Nanobody substitutions against the ribonuclease P protein component

Target, the bacterial ribonuclease P protein component: MARLTFRNEERIRKRADFQRISRVGAKIQTPHFRVTICPNGLSHSRLGVTVGKKIGSAVQRNRVKRLVREFFRLNKDALPGSSDLLVMAREGAGSLNFWQVSEELKGLFRGR

Starting nanobody binder (both chains numbered sequentially): QVQLQESGGGLVQAGGSLRLSCAASGSIFRILFMGWYRQAPGKLRELVAAIFGNGYITYADSVKGRFTISRDNAKNTVYLQMNSLKAEDTAVYYCNAVVQQRGRLINYWGQGTQVTVSS

A model of the two together, with the target as the first chain:
Amino acid sequence: MARLTFRNEERIRKRADFQRISRVGAKIQTPHFRVTICPNGLSHSRLGVTVGKKIGSAVQRNRVKRLVREFFRLNKDALPGSSDLLVMAREGAGSLNFWQVSEELKGLFRGR
Amino acid sequence: QVQLQESGGGLVQAGGSLRLSCAASGSIFRILFMGWYRQAPGKLRELVAAIFGNGYITYADSVKGRFTISRDNAKNTVYLQMNSLKAEDTAVYYCNAVVQQRGRLINYWGQGTQVTVSS
Repeated sequence: MARLTFRNEERIRKRADFQRISRVGAKIQTPHFRVTICPNGLSHSRLGVTVGKKIGSAVQRNRVKRLVREFFRLNKDALPGSSDLLVMAREGAGSLNFWQVSEELKGLFRGR
Repeated sequence: QVQLQESGGGLVQAGGSLRLSCAASGSIFRILFMGWYRQAPGKLRELVAAIFGNGYITYADSVKGRFTISRDNAKNTVYLQMNSLKAEDTAVYYCNAVVQQRGRLINYWGQGTQVTVSS
């Protein structure tokens, strides 16, 4: 299997996990996203993406999800340890292209 | 920039205790969480314990009840008290800090400290 896939085990799926991460995880805002990060103790990082109806049409919302998932596939090894990453779209996210999403989110994951 | 200085590792008999320390420089940084990971030879690095800026604490199941993480806010230092040590706790222990600076998350790691638990 190619290393660039977004595997099922890399998805945050349980409602309880979403709720726990949202309540206790470290929160950072960017212009178009709210990002929550939480150490998970697993062998791999996981991603959850939330795009509310206010962001746009179903097509726009699915595109935002796809772009954030693409970012995660390409950058997941830069996350601290093994972490759960919860990304919530904010106003204006529906109009971003991949480069804009990628540059905005890459800024969160500089290893120093 | 932030540097993490680890100390407290060493050789200890099973059932014994060690206390690890990790000091972060820079009181002007917003530390989102700090914690400890460990890696045994041939194994993947795993979370041991972490403490968040808001005081929330999480532990790996394998160490819960035996290890205690704490923080001295005045010193920007976290501690890992490791009690009832077992051979399977043998690993290099790494301090980790995730820091927010100018809207960016910056991930810092220490160089690691060896913990060896003998039978």

All structures here are models, so every effect on binding is a prediction rather than a measurement.

1. What does changing binder Tyr56 to Trp in CDR2 and Gln100 to Arg in CDR3 do to predicted binding? Result: It weakens it. The substitutions enlarge an aromatic ring and add a positive charge, but neither version has a reliable placement on the target, so contacts cannot explain the decline. The starting design remains the parent.

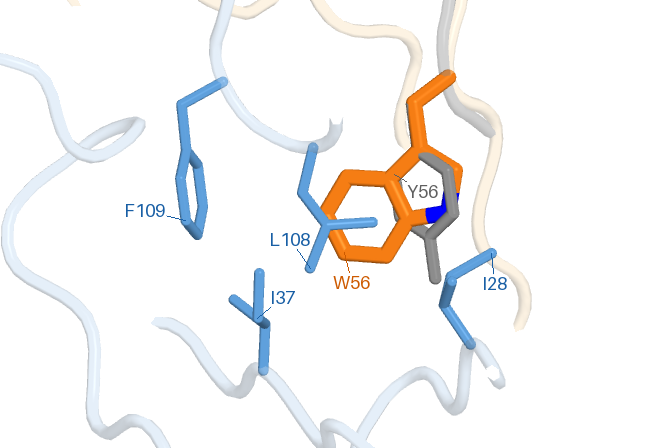
Tyr56 to Trp near target Ile28, Ile37, Leu108 and Phe109, with the old binder laid onto the new pose, the old side chain gray, the new one orange and target residues blue. Each close-up shows one of several predicted models, with close polar atoms joined by dashes; the description keeps to bonds found in a majority of the models.

2. What consequence do Leu32 to Trp in CDR1 and Tyr56 to Asn in CDR2 have for the binder? Result: Predicted binding becomes weaker. One position gains bulk while the other trades its ring for a small polar amide. The pose is still uncertain, leaving no contacts to interpret, and the pair is dropped.

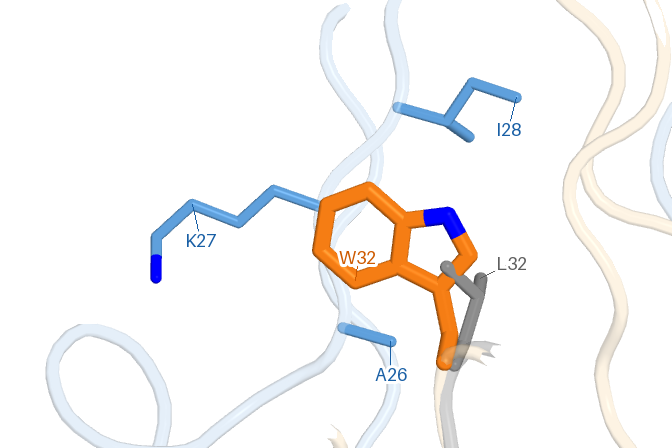
Leu32 to Trp, with target Ala26, Lys27 and Ile28.

3. Do binder Phe33 to Asn in CDR1 and Val98 to Ser in CDR3 improve complementarity with the target? Result: No, predicted binding worsens. Both replace hydrophobic side chains with smaller polar ones. That could remove useful packing surface, but without a dependable pose this is only a guess. The parent stays.

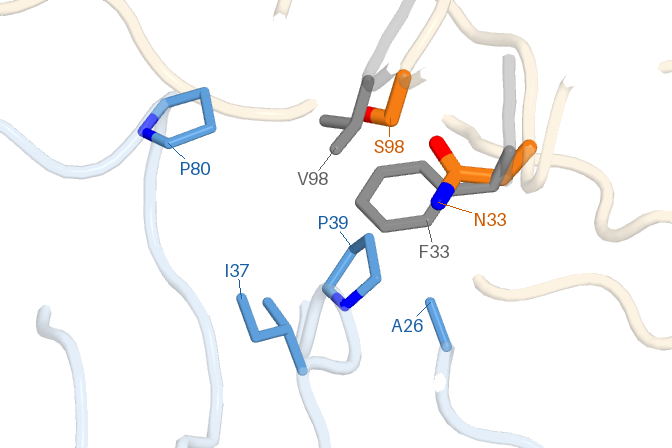
Phe33 to Asn and Val98 to Ser, with target Ala26, Ile37, Pro39 and Pro80.

4. If binder Leu105 to Ile in CDR3 were adopted, would it be worth keeping? Result: Yes, predicted binding improves, and the pose is now well defined. Ile105 rests against target Ile28, Leu108 and Phe109, and its backbone hydrogen-bonds to that of target Leu108. Isoleucine is the same size as leucine but branches nearer the backbone, which may suit this hydrophobic patch and steady the loop. This candidate becomes the parent.

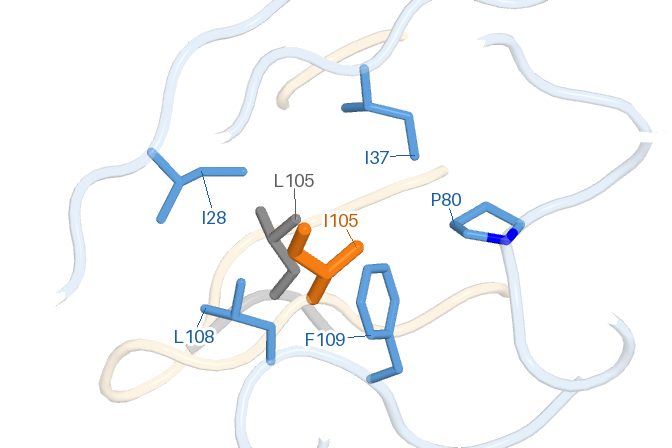
Leu105 to Ile, with target Ile28, Ile37, Pro80, Leu108 and Phe109.

5. What does binder Leu32 to Trp, on its own, do to predicted binding? Result: It weakens it greatly. In the parent, this CDR1 leucine lies against target Ala26 and Ile28 on a strand. With tryptophan the binder no longer has a clear placement, suggesting that the double ring is too bulky here. Leu32 stays.

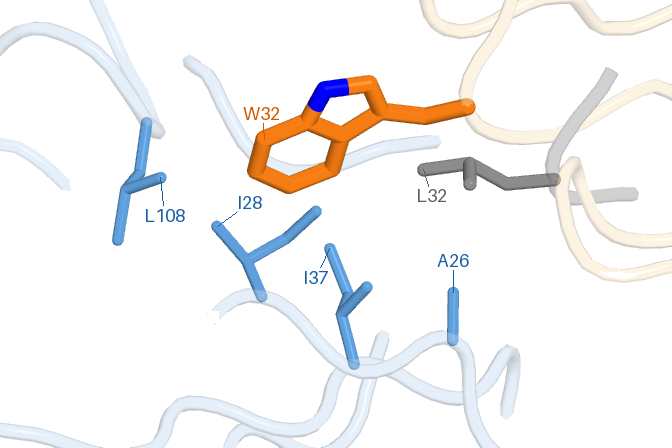
Leu32 to Trp, with target Ala26, Ile28, Ile37 and Leu108.

6. What consequence do binder Phe33 to Leu and Tyr56 to Trp have for binding? Result: It is predicted to become much weaker. The parent's Phe33 covers target Ile37 and Pro39, and its Tyr56 meets target Val24, whereas the candidate's pose is unreliable. Less surface at 33 or more bulk at 56 could be responsible. Neither substitution is kept.

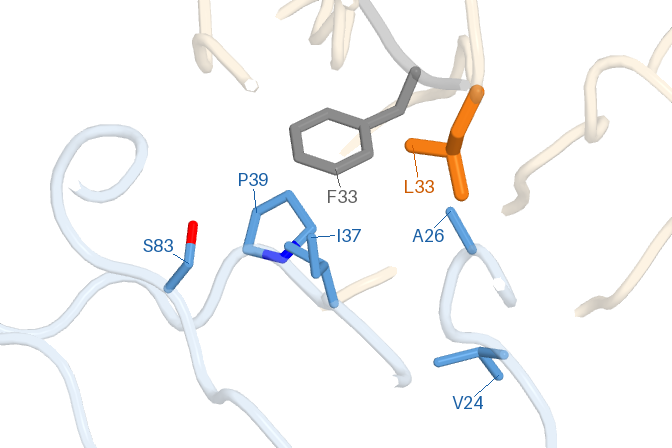
Phe33 to Leu, with target Val24, Ala26, Ile37, Pro39 and Ser83.

7. Does binder Tyr108 to Arg in CDR3 improve complementarity at the interface? Result: No, predicted binding is essentially unchanged. Neither side chain makes lasting contact with the target, which probably explains why a charge can replace a ring. Elsewhere, binder Phe52 picks up target Val24 without evident benefit. The parent is retained.

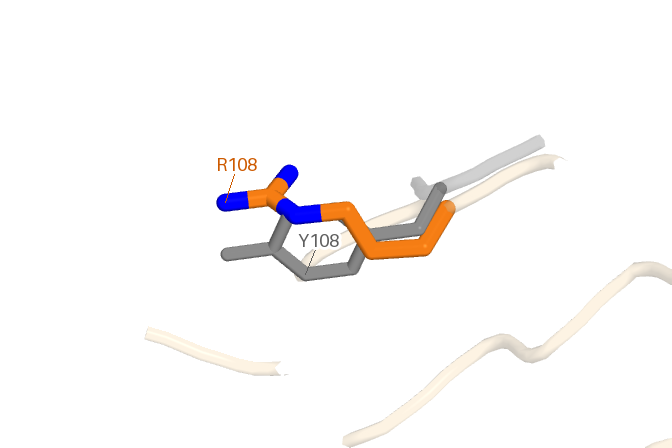
Tyr108 to Arg, with no target residue close enough to be drawn.

8. Would binder Leu32 to Met and Val98 to Trp be worth adopting? Result: No, predicted binding declines. In the parent, Leu32 touches target Ala26 and Ile28 while Val98 sits against target Pro80. The candidate loses its well-defined pose. Tryptophan may crowd the space that a compact valine fills, though the flexible methionine could also contribute. Both are discarded.

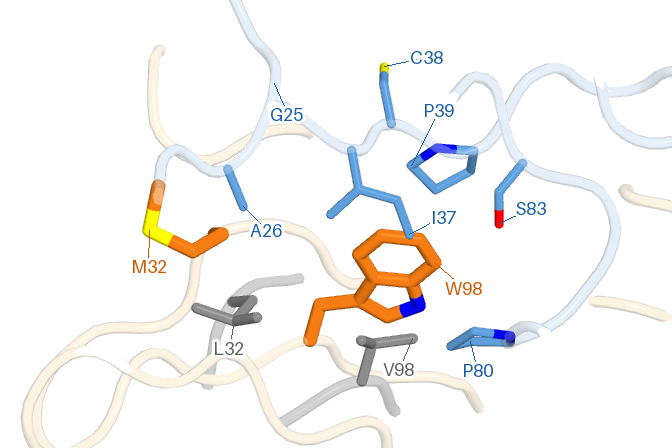
Val98 to Trp and Leu32 to Met, with target Ala26, Ile37, Pro39, Pro80 and Ser83.

9. What do binder Phe52 to Tyr in CDR2 and Asn107 to Arg in CDR3 do to predicted binding? Result: They weaken it sharply. The parent's Phe52 contacts target Cys38 and Pro39, and its Asn107 contacts target Pro80 and Arg112. The candidate has no trustworthy pose. The added hydroxyl may fit poorly, or the new charge may be repelled by target Arg112. The parent stands.

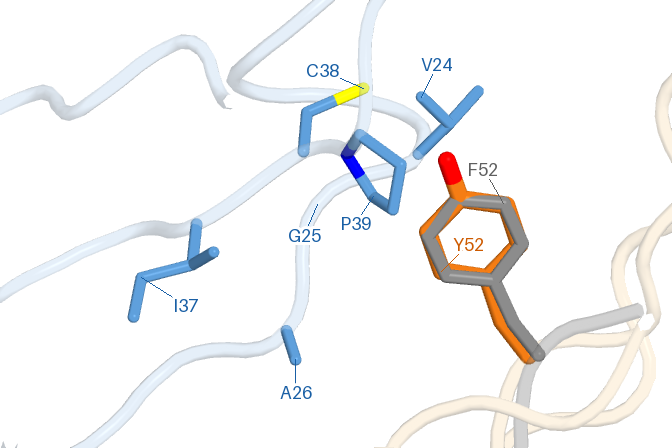
Phe52 to Tyr, with target Val24, Ala26, Ile37, Cys38 and Pro39.

10. What consequence do binder Phe33 to Trp and Asn107 to Gln have for binding? Result: It is predicted to become stronger. Trp33 keeps target Ile37 and Pro39 and adds Cys38. Gln107 stays on target Pro80, leaves Arg112 and hydrogen-bonds to the backbone of Gly81, while binder Leu32 loses target Ile28. The broader ring and the longer amide could each help. Both pass into the new parent.

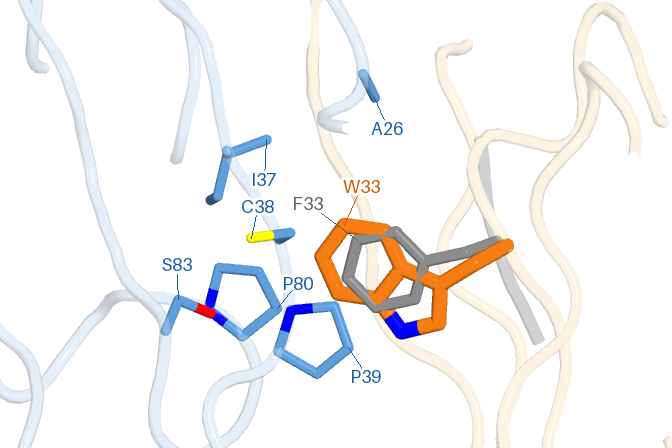
Phe33 to Trp, with target Ile37, Cys38, Pro39 and Pro80.

11. Do binder Leu32 to Phe in CDR1 and Ala50 to Leu in CDR2 improve complementarity? Result: No, predicted binding holds about steady. Phe32 meets target Ala26 just as leucine does. Leu50 presses on target Pro39, which alanine only grazes, but binder Leu47 loses that proline, so one contact may simply replace another. Binder Asn54 also gains a hydrogen bond to the backbone of target Arg23. The parent is unchanged.

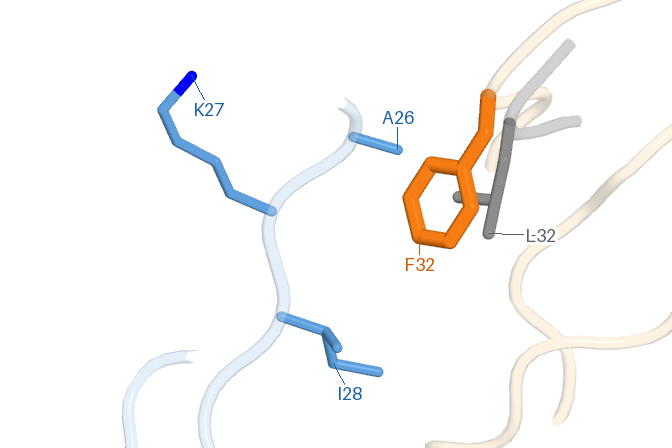
Leu32 to Phe, with target Ala26, Lys27 and Ile28.

12. If binder Tyr56 to Phe and Val98 to Glu were adopted, would they be worth keeping? Result: No, predicted binding declines. Position 56 still meets target Val24 and position 98 target Pro80, but other contacts shift. Binder Trp33 loses target Ile37 and Cys38, and binder Leu32 replaces Gln100 on target Ile28. A carboxylate against a nonpolar proline is a plausible cause, although the missing hydroxyl may matter too. Neither is carried forward.

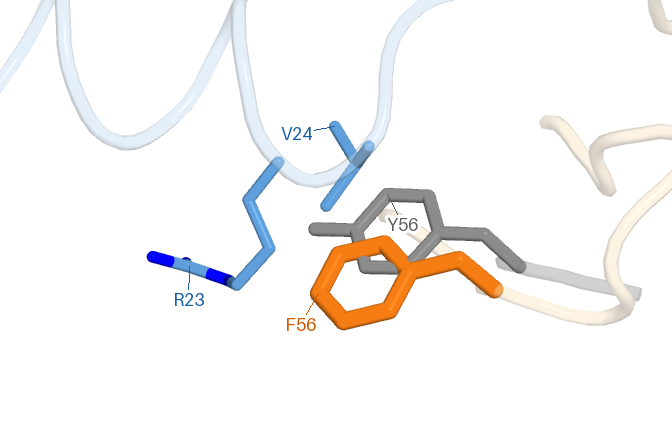
Tyr56 to Phe, with target Arg23 and Val24.

13. What do binder Leu32 to Phe and Phe52 to Leu do to predicted binding? Result: They strengthen it greatly. Phe32 now reaches target Ile37 as well as Ala26, while the smaller Leu52 keeps target Pro39 and gives up Val24 and Cys38. In the binder's framework, Tyr37 gains the hydrogen bond to the target Gly81 backbone that Gln107 loses, and Leu47 moves from target Pro39 to Ser82. Binder Ile105 no longer packs against target Leu108. Since Phe32 brings no net gain in candidate 11, less bulk at 52 may let the binder settle differently, but neither substitution is tested alone. This candidate becomes the parent.

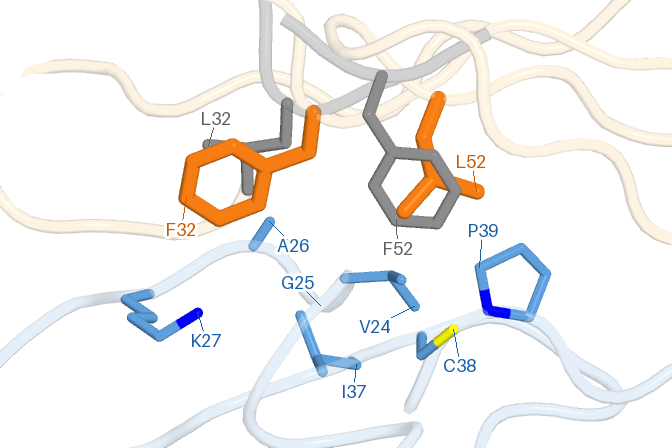
Phe52 to Leu and Leu32 to Phe, with target Val24, Ala26, Ile37, Cys38 and Pro39.

14. What consequence do binder Phe32 to Asn in CDR1 and Tyr59 to Leu in CDR2 have for binding? Result: It is predicted to become far weaker. Asn32 retains target Ala26 but loses Ile37, while position 59 only brushes target Gly41 in either form. Replacing a hydrophobic ring with a short amide seems the likelier cause, and a new hydrogen bond from binder Gln100 to the target Lys27 backbone does not compensate. The pair is dropped.

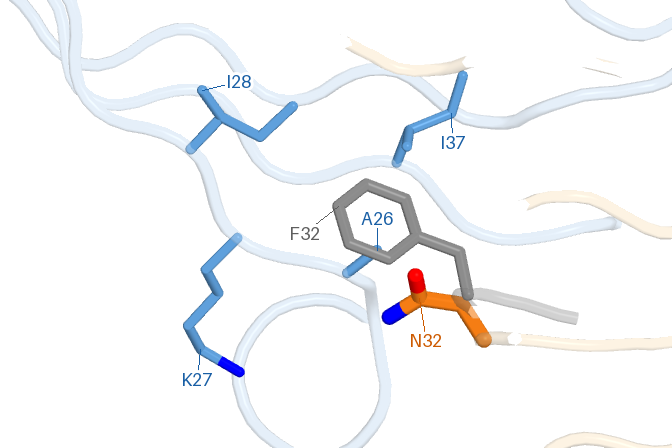
Phe32 to Asn, with target Ala26, Lys27, Ile28 and Ile37.

15. Does binder Arg30 to Leu in CDR1 improve complementarity? Result: No, predicted binding stays about the same. Arg30 only skims target Lys27, and leucine makes no persistent contact. The two positive charges apparently interact too little for removing one to matter. Arg30 remains.

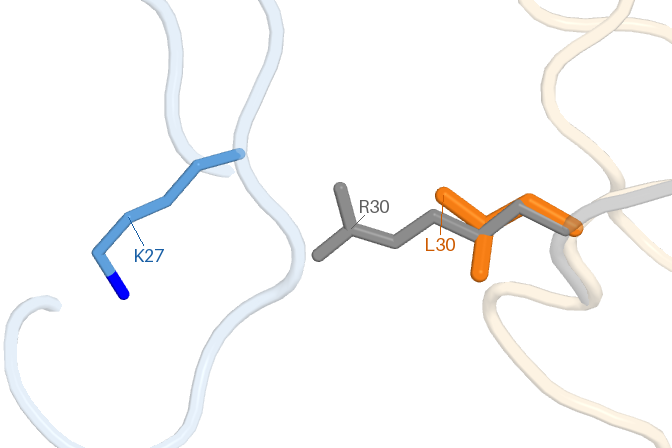
Arg30 to Leu, with target Lys27.

16. Would binder Trp33 to Tyr and Tyr56 to Met be worth adopting? Result: No, predicted binding falls steeply. Trp33 spans target Ile37, Cys38, Pro39 and Pro80, whereas Tyr33 keeps only Pro39 and adds a hydrogen bond to Ser83. Met56 still touches target Val24, but binder Thr58 loses its hydrogen bond to the target Pro39 backbone. The loss of broad ring packing probably matters most, though the methionine may share the cost. The parent stays.

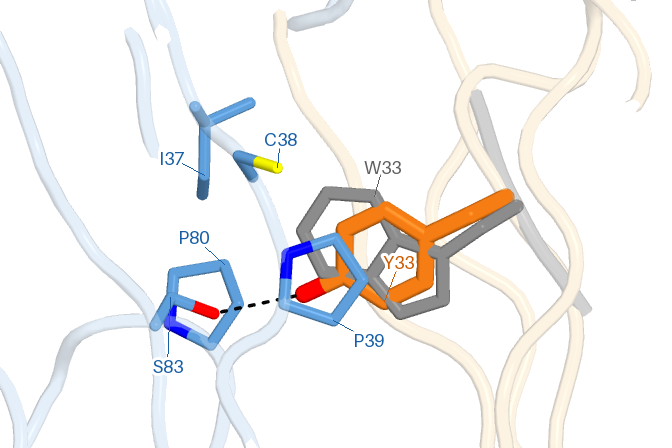
Trp33 to Tyr, with target Ile37, Cys38, Pro39, Pro80 and Ser83.

17. What do binder Asn54 to Ser and Thr58 to Val, both in CDR2, do to predicted binding? Result: Nothing notable. Ser54 preserves the hydrogen bond to the target Val24 backbone and adds packing there. Val58, lacking a hydroxyl, still rests on target Pro39 and Asn40 but loses the hydrogen bond to Pro39. Binder Leu52 gains target Cys38, while binder Tyr37 loses its bond to target Gly81 and binder Leu47 leaves target Ser82. Gains and losses may cancel, and the parent is retained.

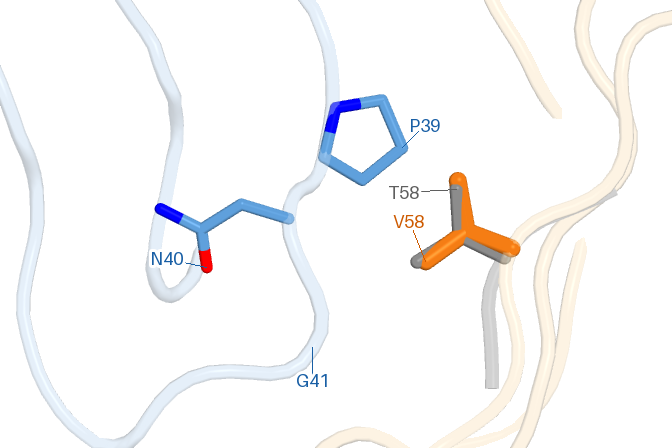
Thr58 to Val, with target Pro39, Asn40 and Gly41.

18. What consequence does binder Gln107 to Arg in CDR3 have for binding? Result: It is predicted to become much weaker. Arginine stays on target Pro80 and hydrogen-bonds to the Leu79 backbone, but the binder's Tyr37 and Thr58 lose their hydrogen bonds and its Leu47 leaves target Ser82. Candidate 17 tolerates those same losses, so they are unlikely to be the whole explanation. A long, positive side chain near target Arg112 may be the problem, which also fits candidate 9. Gln107 stays.

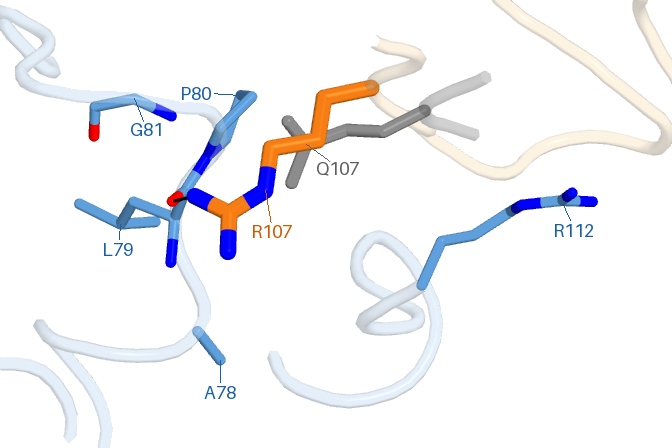
Gln107 to Arg, with target Leu79, Pro80, Gly81 and Arg112.

19. Does binder Arg104 to Trp in CDR3 improve complementarity? Result: No, predicted binding worsens. Arg104 lies near the like charge of target Arg110. Tryptophan removes that pairing, packs against target Leu108 and Arg112, and hydrogen-bonds to the backbone of target Gly107. These changes look favorable, so the contacts do not explain the decline. Arg104 is kept.

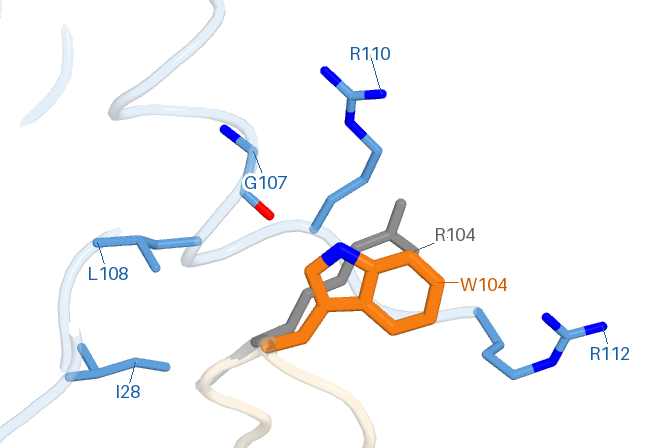
Arg104 to Trp, with target Gly107, Leu108, Arg110 and Arg112.

The best design overall is candidate 13, which is predicted to bind far better than the start and has a confidently modeled interface. It carries Leu32 to Phe, Phe33 to Trp, Phe52 to Leu, Leu105 to Ile and Asn107 to Gln.

Final sequence: QVQLQESGGGLVQAGGSLRLSCAASGSIFRIFWMGWYRQAPGKLRELVAAILGNGYITYADSVKGRFTISRDNAKNTVYLQMNSLKAEDTAVYYCNAVVQQRGRIIQYWGQGTQVTVSS

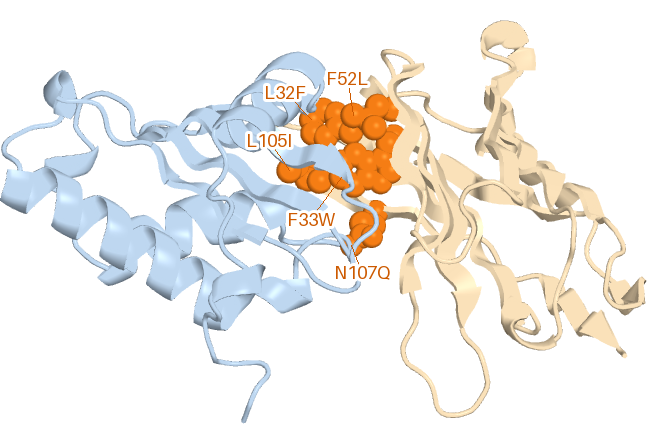
The whole final complex, with the target pale blue, the binder pale orange and the side chains that differ from the start as orange spheres.

For this target, the predictions favor closely fitted hydrophobic side chains on its strands and neighboring prolines. Binder Ile105, the only gain shown by a lone substitution, meets target Ile28 and Phe109. The other gains come in pairs: Phe32 on target Ala26 and Ile37 together with Leu52 on target Pro39, and Trp33 across target Ile37 to Pro39 and Pro80 together with a neutral Gln107 beside target Pro80.

The models also favor keeping binder Tyr56 on target Val24 and a compact Val98 on target Pro80, although every replacement there comes with a second substitution. Binder positions 30 and 108 tolerate the changes tried, as do 54 and 58 together. The clearest things to avoid in the binder are tryptophan at 32 or 104 and arginine at 107, with smaller side chains at 33 and a short polar one at 32 also suspect. An extra hydrogen bond or the removal of a like-charge pair does not by itself ensure stronger predicted binding.